The target was an antitoxin Xre-like helix-turn-helix domain-containing protein from Bacteroidota.

Target sequence: MKTINYRKPESTPLQVAAEPAVLYLTKHQAATFAIEDFNTLSEKLPFTQAEWAAILHISDRTLQRYLKEQKPFEGLYAEHLYQLENMAVLGIQVFGNEVNLIEWLRSEKVVLDETIGFSTLHSFWGVKLICNELGRIEYGVYI

Starting nanobody, numbered sequentially rather than by an antibody scheme: DVQLQASGGGSVQAGGSLRLSCVASQNVSSFDYTGWYRQVPGSQRERVALIADSIINYAGSVEGRFTISRDNAKNSIYLQMNNLKPEDSAVYYCRALGSSDYWGQGTQVTVSS

All structures and outcomes below were computed, not measured, and remain plausible but untested predictions.

The first variant carried T34V in CDR1, where the binder's Thr34 had no lasting contact with the target. The replacement was predicted to be tolerated, with essentially no change. Val34 made no steady contact either, so the threonine hydroxyl was probably not needed for binding. The starting design stayed in place.

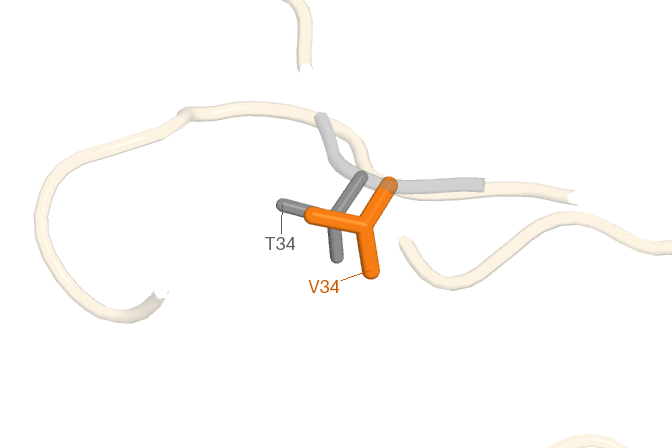
T34V, with the old side chain in gray and the new one in orange; target residues, blue in these close-ups, are too distant to appear here. Only one of the repeated predictions is pictured each time, with dashes for its possible hydrogen bonds; the text counts only contacts that most of the models share.

N57P replaced a CDR2 asparagine that hydrogen-bonded to the backbone of target Val94 and lay against target Phe95. It was predicted to be severely damaging and was dropped. The complex could no longer be modelled reliably. Proline lacks the side-chain amide and restricts the backbone, either of which could have disturbed this contact.

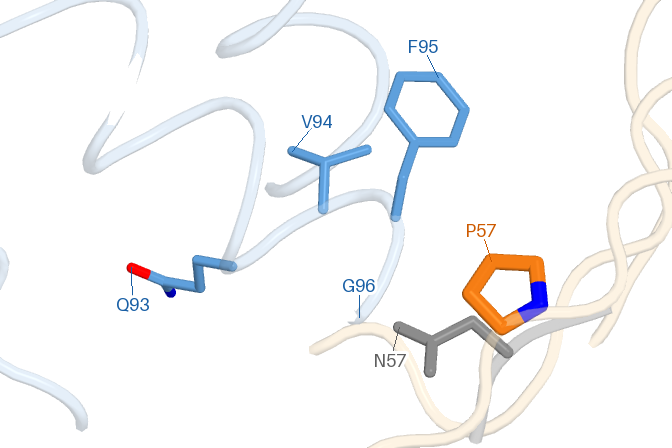
N57P with target Gln93, Val94, Phe95 and Gly96.

In CDR3, S100G removed the side chain of binder Ser100, which did not engage the target steadily. Affinity was expected to stay about the same. Gly100 was equally uninvolved, suggesting that this side chain contributed little, and serine was retained.

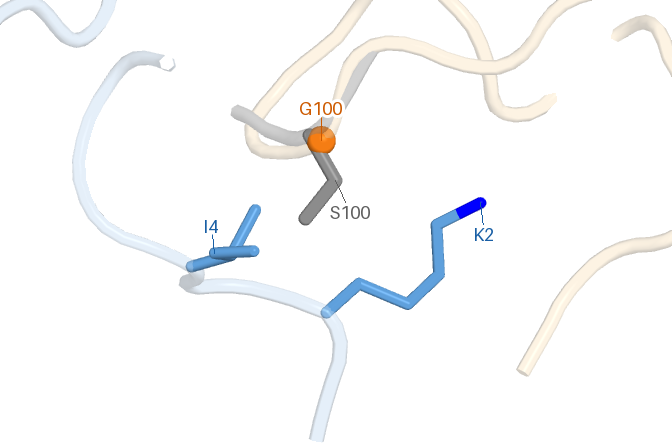
S100G with target Lys2 and Ile4, the old binder superimposed on the new pose.

L97V shortened a CDR3 leucine that rested on target Arg136 and Ile137. This was expected to reduce affinity sharply, and leucine stayed. No dependable binding arrangement emerged. Valine branches closer to the backbone and may have lacked the reach or shape to cover this surface.

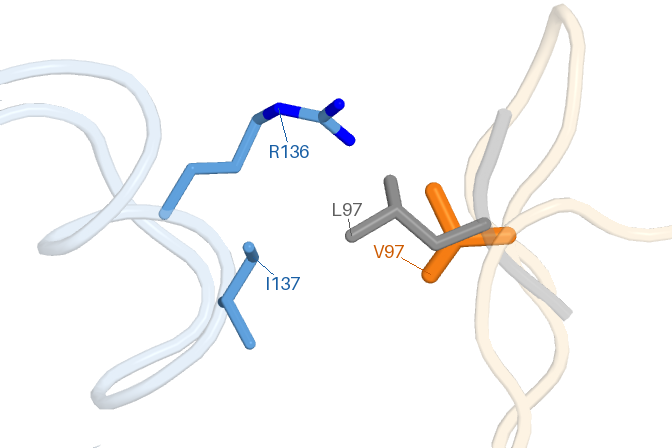
L97V with target Arg136 and Ile137.

The binder's Leu50, in CDR2, sat against target Phe95 and Ile137 and was changed by L50Y. The prediction was strongly damaging, so the replacement was discarded. The variant's position on the target became uncertain, perhaps because a rigid ring with a polar tip did not fit the hydrophobic space that leucine had filled.

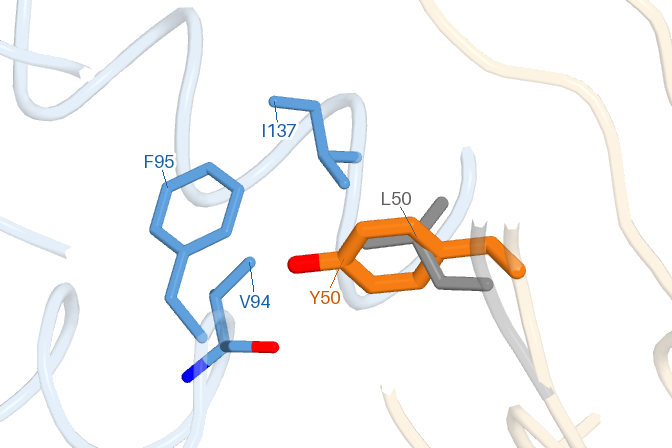
L50Y with target Val94, Phe95 and Ile137, the variant superimposed on the earlier design's pose.

R95S replaced a CDR3 arginine that hydrogen-bonded to the backbone of target Arg136 and Ile137. It was predicted to be advantageous, and the variant became the best design so far. Ser95 made no steady contact, and binder Leu97 largely withdrew from those same target residues, but binder Asp101 gained a salt bridge with target Arg136. That charge pairing may have outweighed the lost contacts.

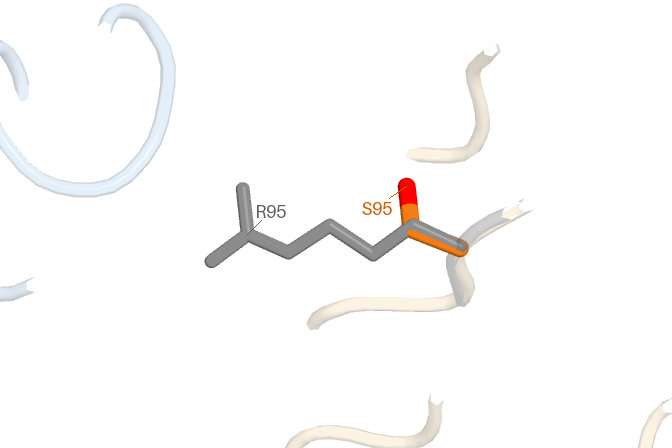
R95S, with the old binder superimposed on the new pose and no target residue near enough to draw.

On this Ser95 background, D101N altered the CDR3 aspartate paired with target Arg136. A large reduction in affinity was expected, and aspartate was kept. The model could not place the variant with confidence. Asparagine is similar in size but neutral, which pointed to the negative charge as the useful feature.

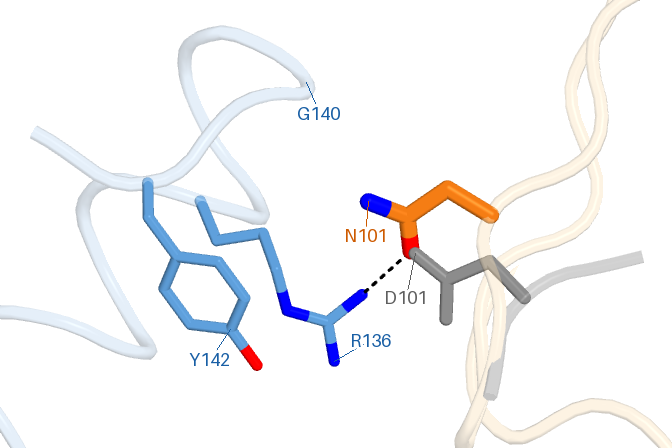
D101N with target Arg136, Gly140 and Tyr142.

I55M changed a CDR2 isoleucine nestled against target Phe95 and Asn100. Methionine was predicted to be highly damaging and was not adopted. It gave no trustworthy complex. Although also hydrophobic, its longer, flexible chain probably reproduced the compact, branched shape of isoleucine poorly.

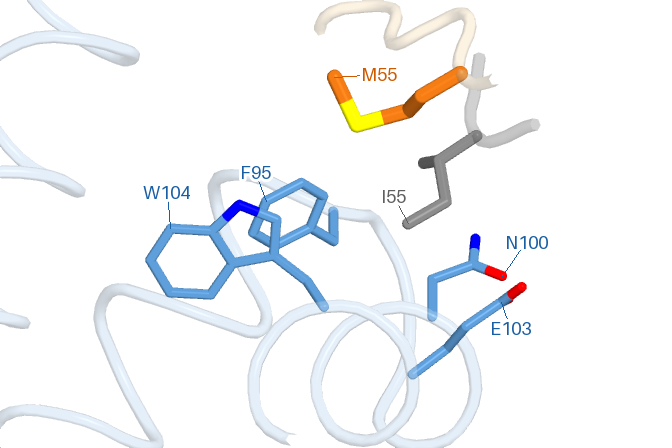
I55M with target Phe95, Asn100, Glu103 and Trp104.

D53G removed a CDR2 aspartate that had no steady target contact at this stage, though it had been near target Glu103 in the starting design. The replacement was expected to enhance affinity and joined Ser95 in the best design so far. Gly53 did not touch the target, while the backbone of binder Gly98 regained a hydrogen bond to target Arg136. Losing a negative charge near an acidic patch, or loosening the loop, may have helped indirectly.

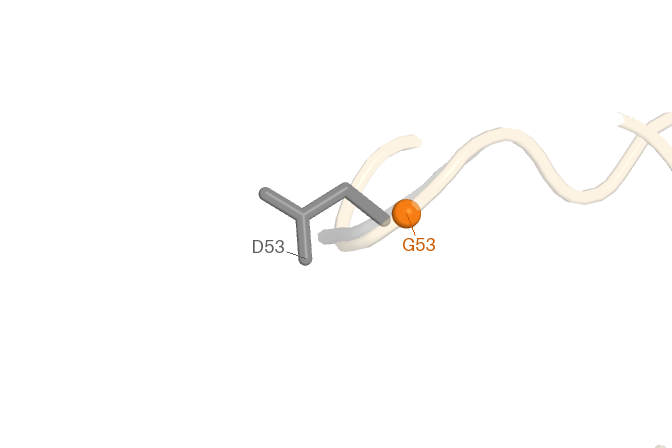
D53G, with no target residue close enough to be shown.

The next variant combined Y33L+D101E. The binder's Tyr33, in CDR1, had hydrogen-bonded to target Trp104 and Glu133 and pressed against Glu133 and Ile137, while binder Asp101 paired with target Arg136. Together the replacements were predicted to be very damaging, and neither was kept. The binding geometry was left unresolved. Leucine lost the ring and hydroxyl, and glutamate held its charge farther out, but their effects could not be separated.

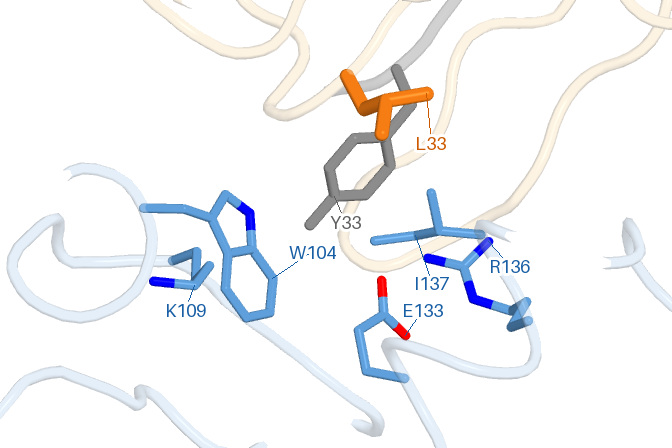
Y33L with target Trp104, Lys109, Glu133, Arg136 and Ile137.

Y33D changed only that tyrosine, with its contacts to target Trp104, Glu133 and Ile137. It was expected to reduce affinity greatly and was set aside. No reliable pose was found. Aspartate was probably too short and polar to stand in for the ring, and its charge could have been repelled by target Glu133.

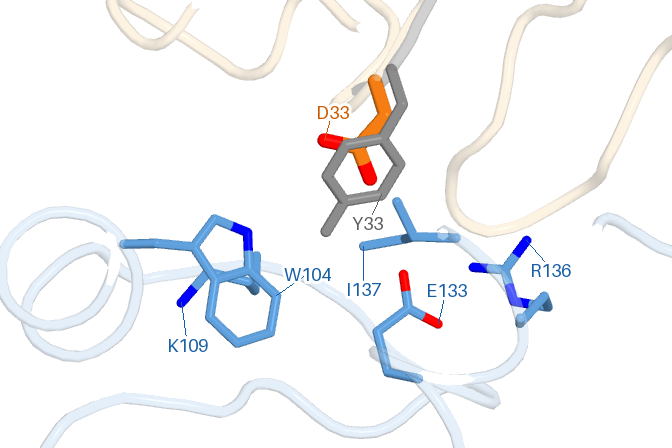
Y33D with target Trp104, Lys109, Glu133, Arg136 and Ile137.

Y33F+I55F put phenylalanine both at binder Tyr33, the hydrogen-bonding partner of target Trp104 and Glu133, and at binder Ile55, beside target Phe95 and Asn100. The pair was predicted to be severely damaging, leaving the best design so far unchanged. The modelled complex was too uncertain to interpret. The missing hydroxyl at 33, the added bulk at 55, or both could have been responsible.

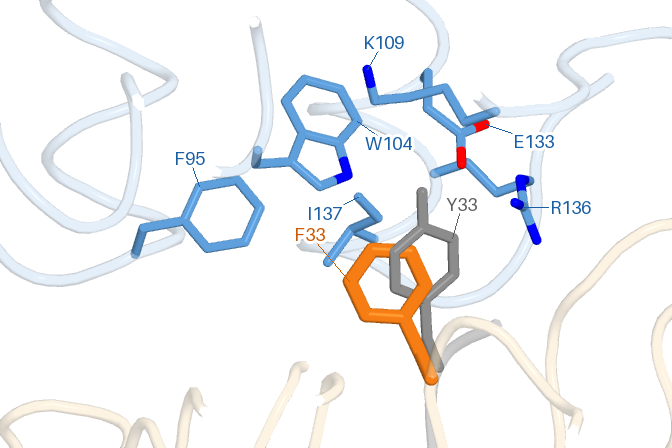
Y33F with target Phe95, Trp104, Lys109, Glu133, Arg136 and Ile137.

I55V trimmed a carbon from the isoleucine that met target Phe95 and Asn100. Affinity was expected to fall, though less steeply than with methionine, and isoleucine stayed. Val55 still touched target Asn100 but no longer Phe95, and the binder shifted. Its Gln44 reached target Tyr139, but its Ser54 lost a hydrogen bond to target Glu103 and its Tyr33 no longer pressed on target Glu133. Valine seemed to keep the branching without the reach needed to seat CDR2.

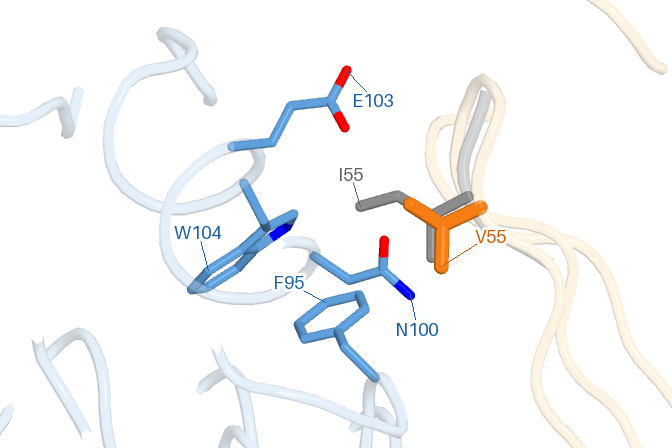
I55V with target Phe95, Asn100, Glu103 and Trp104.

Y33R placed a positive charge where the binder's tyrosine contacted target Trp104, Glu133 and Ile137. This replacement was predicted to be strongly damaging and was rejected. The variant had no convincing placement on the target. Arginine could in principle pair with Glu133, but as with aspartate, a charged group apparently could not substitute for a flat ring with a hydroxyl.

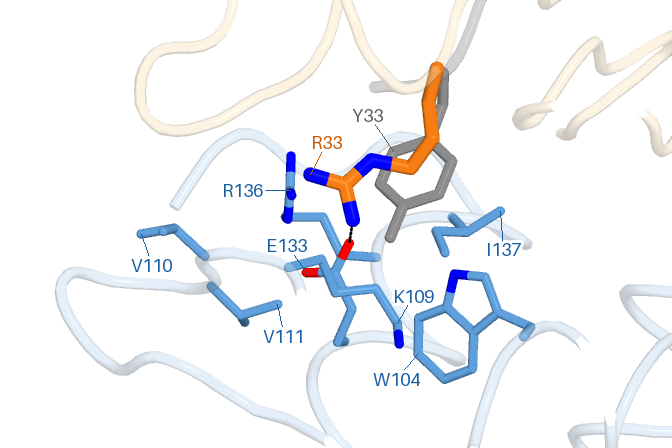
Y33R with target Trp104, Lys109, Val110, Val111, Glu133, Arg136 and Ile137.

S95R+L97F restored the original CDR3 arginine in place of Ser95, which had no steady contact, and enlarged Leu97, which by then only grazed target Arg136 and Ile137. The combination was predicted to be advantageous and became the best design so far, with Gly53 retained. The pose shifted, and binder Phe97 lay against target Ile137. Binder Arg95 hydrogen-bonded to the backbone of target Arg136 despite their like charges, and the Asp101 salt bridge survived, so the arginine and the bridge were compatible. Binder Ile55 gained contact with target Glu103, while Tyr33 lost its packing against target Glu133. The broader ring and the backbone bond may both have helped, but neither replacement was tried alone here.

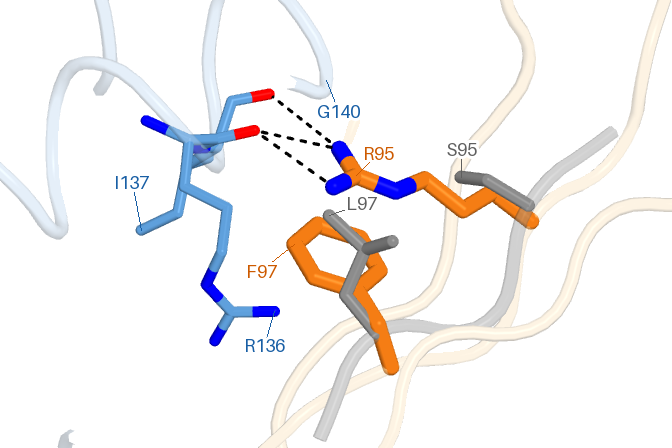
S95R+L97F with target Arg136, Ile137 and Gly140.

F97Y+D101S changed the binder's phenylalanine on target Ile137 and its aspartate paired with target Arg136. The variant was expected to reduce affinity and was not carried forward. Tyr97 still covered target Ile137 and added a hydrogen bond to its backbone, whereas Ser101 merely brushed target Arg136. The lost salt bridge was a plausible cause, consistent with D101N, although a cost from the tyrosine could not be excluded.

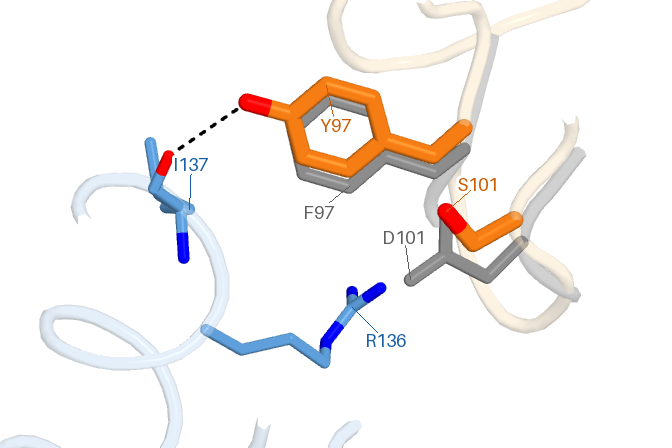
F97Y+D101S with target Arg136 and Ile137.

The best design overall was the one produced by S95R+L97F. With position 95 back to arginine, it differed from the start only by D53G+L97F. Its interface was modelled with confidence, and its affinity was predicted to be greatly enhanced over that of the starting nanobody.

Final sequence: DVQLQASGGGSVQAGGSLRLSCVASQNVSSFDYTGWYRQVPGSQRERVALIAGSIINYAGSVEGRFTISRDNAKNSIYLQMNNLKPEDSAVYYCRAFGSSDYWGQGTQVTVSS

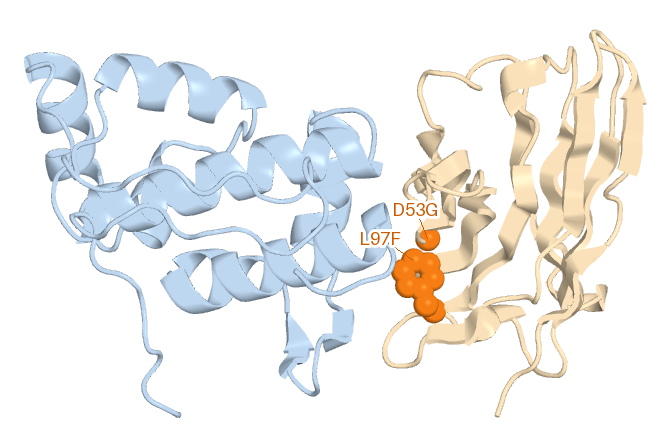
The whole final complex, with the target in pale blue, the binder in pale orange and the side chains that differ from the start as orange spheres.

The predictions favored closely fitted hydrophobic side chains around target Phe95 and Ile137: binder Leu50 against both, Ile55 against Phe95 and nearby Asn100, Glu103 and Trp104, and Phe97 against Ile137. Among polar contacts, they favored binder Tyr33 bonding to target Trp104 and Glu133, Asn57 bonding to the backbone of target Gln93 and Val94, and a negatively charged Asp101 facing target Arg136. Glycine was preferred to aspartate at binder position 53, and arginine suited position 95 alongside Phe97.

Other contacts in the final model were never tested by replacement. Binder Tyr37 bonded to the backbone of target Ile137, Arg47 formed a salt bridge with target Glu138, Ser54 bonded to target Glu103, Gly98 bonded through its backbone to target Arg136, and Trp103 rested on target Gly140.

In the binder, the predictions argued against a charged residue at 33, tyrosine at 50, a shorter or more flexible side chain at 55, proline at 57, valine at 97, and loss of the negative charge at 101.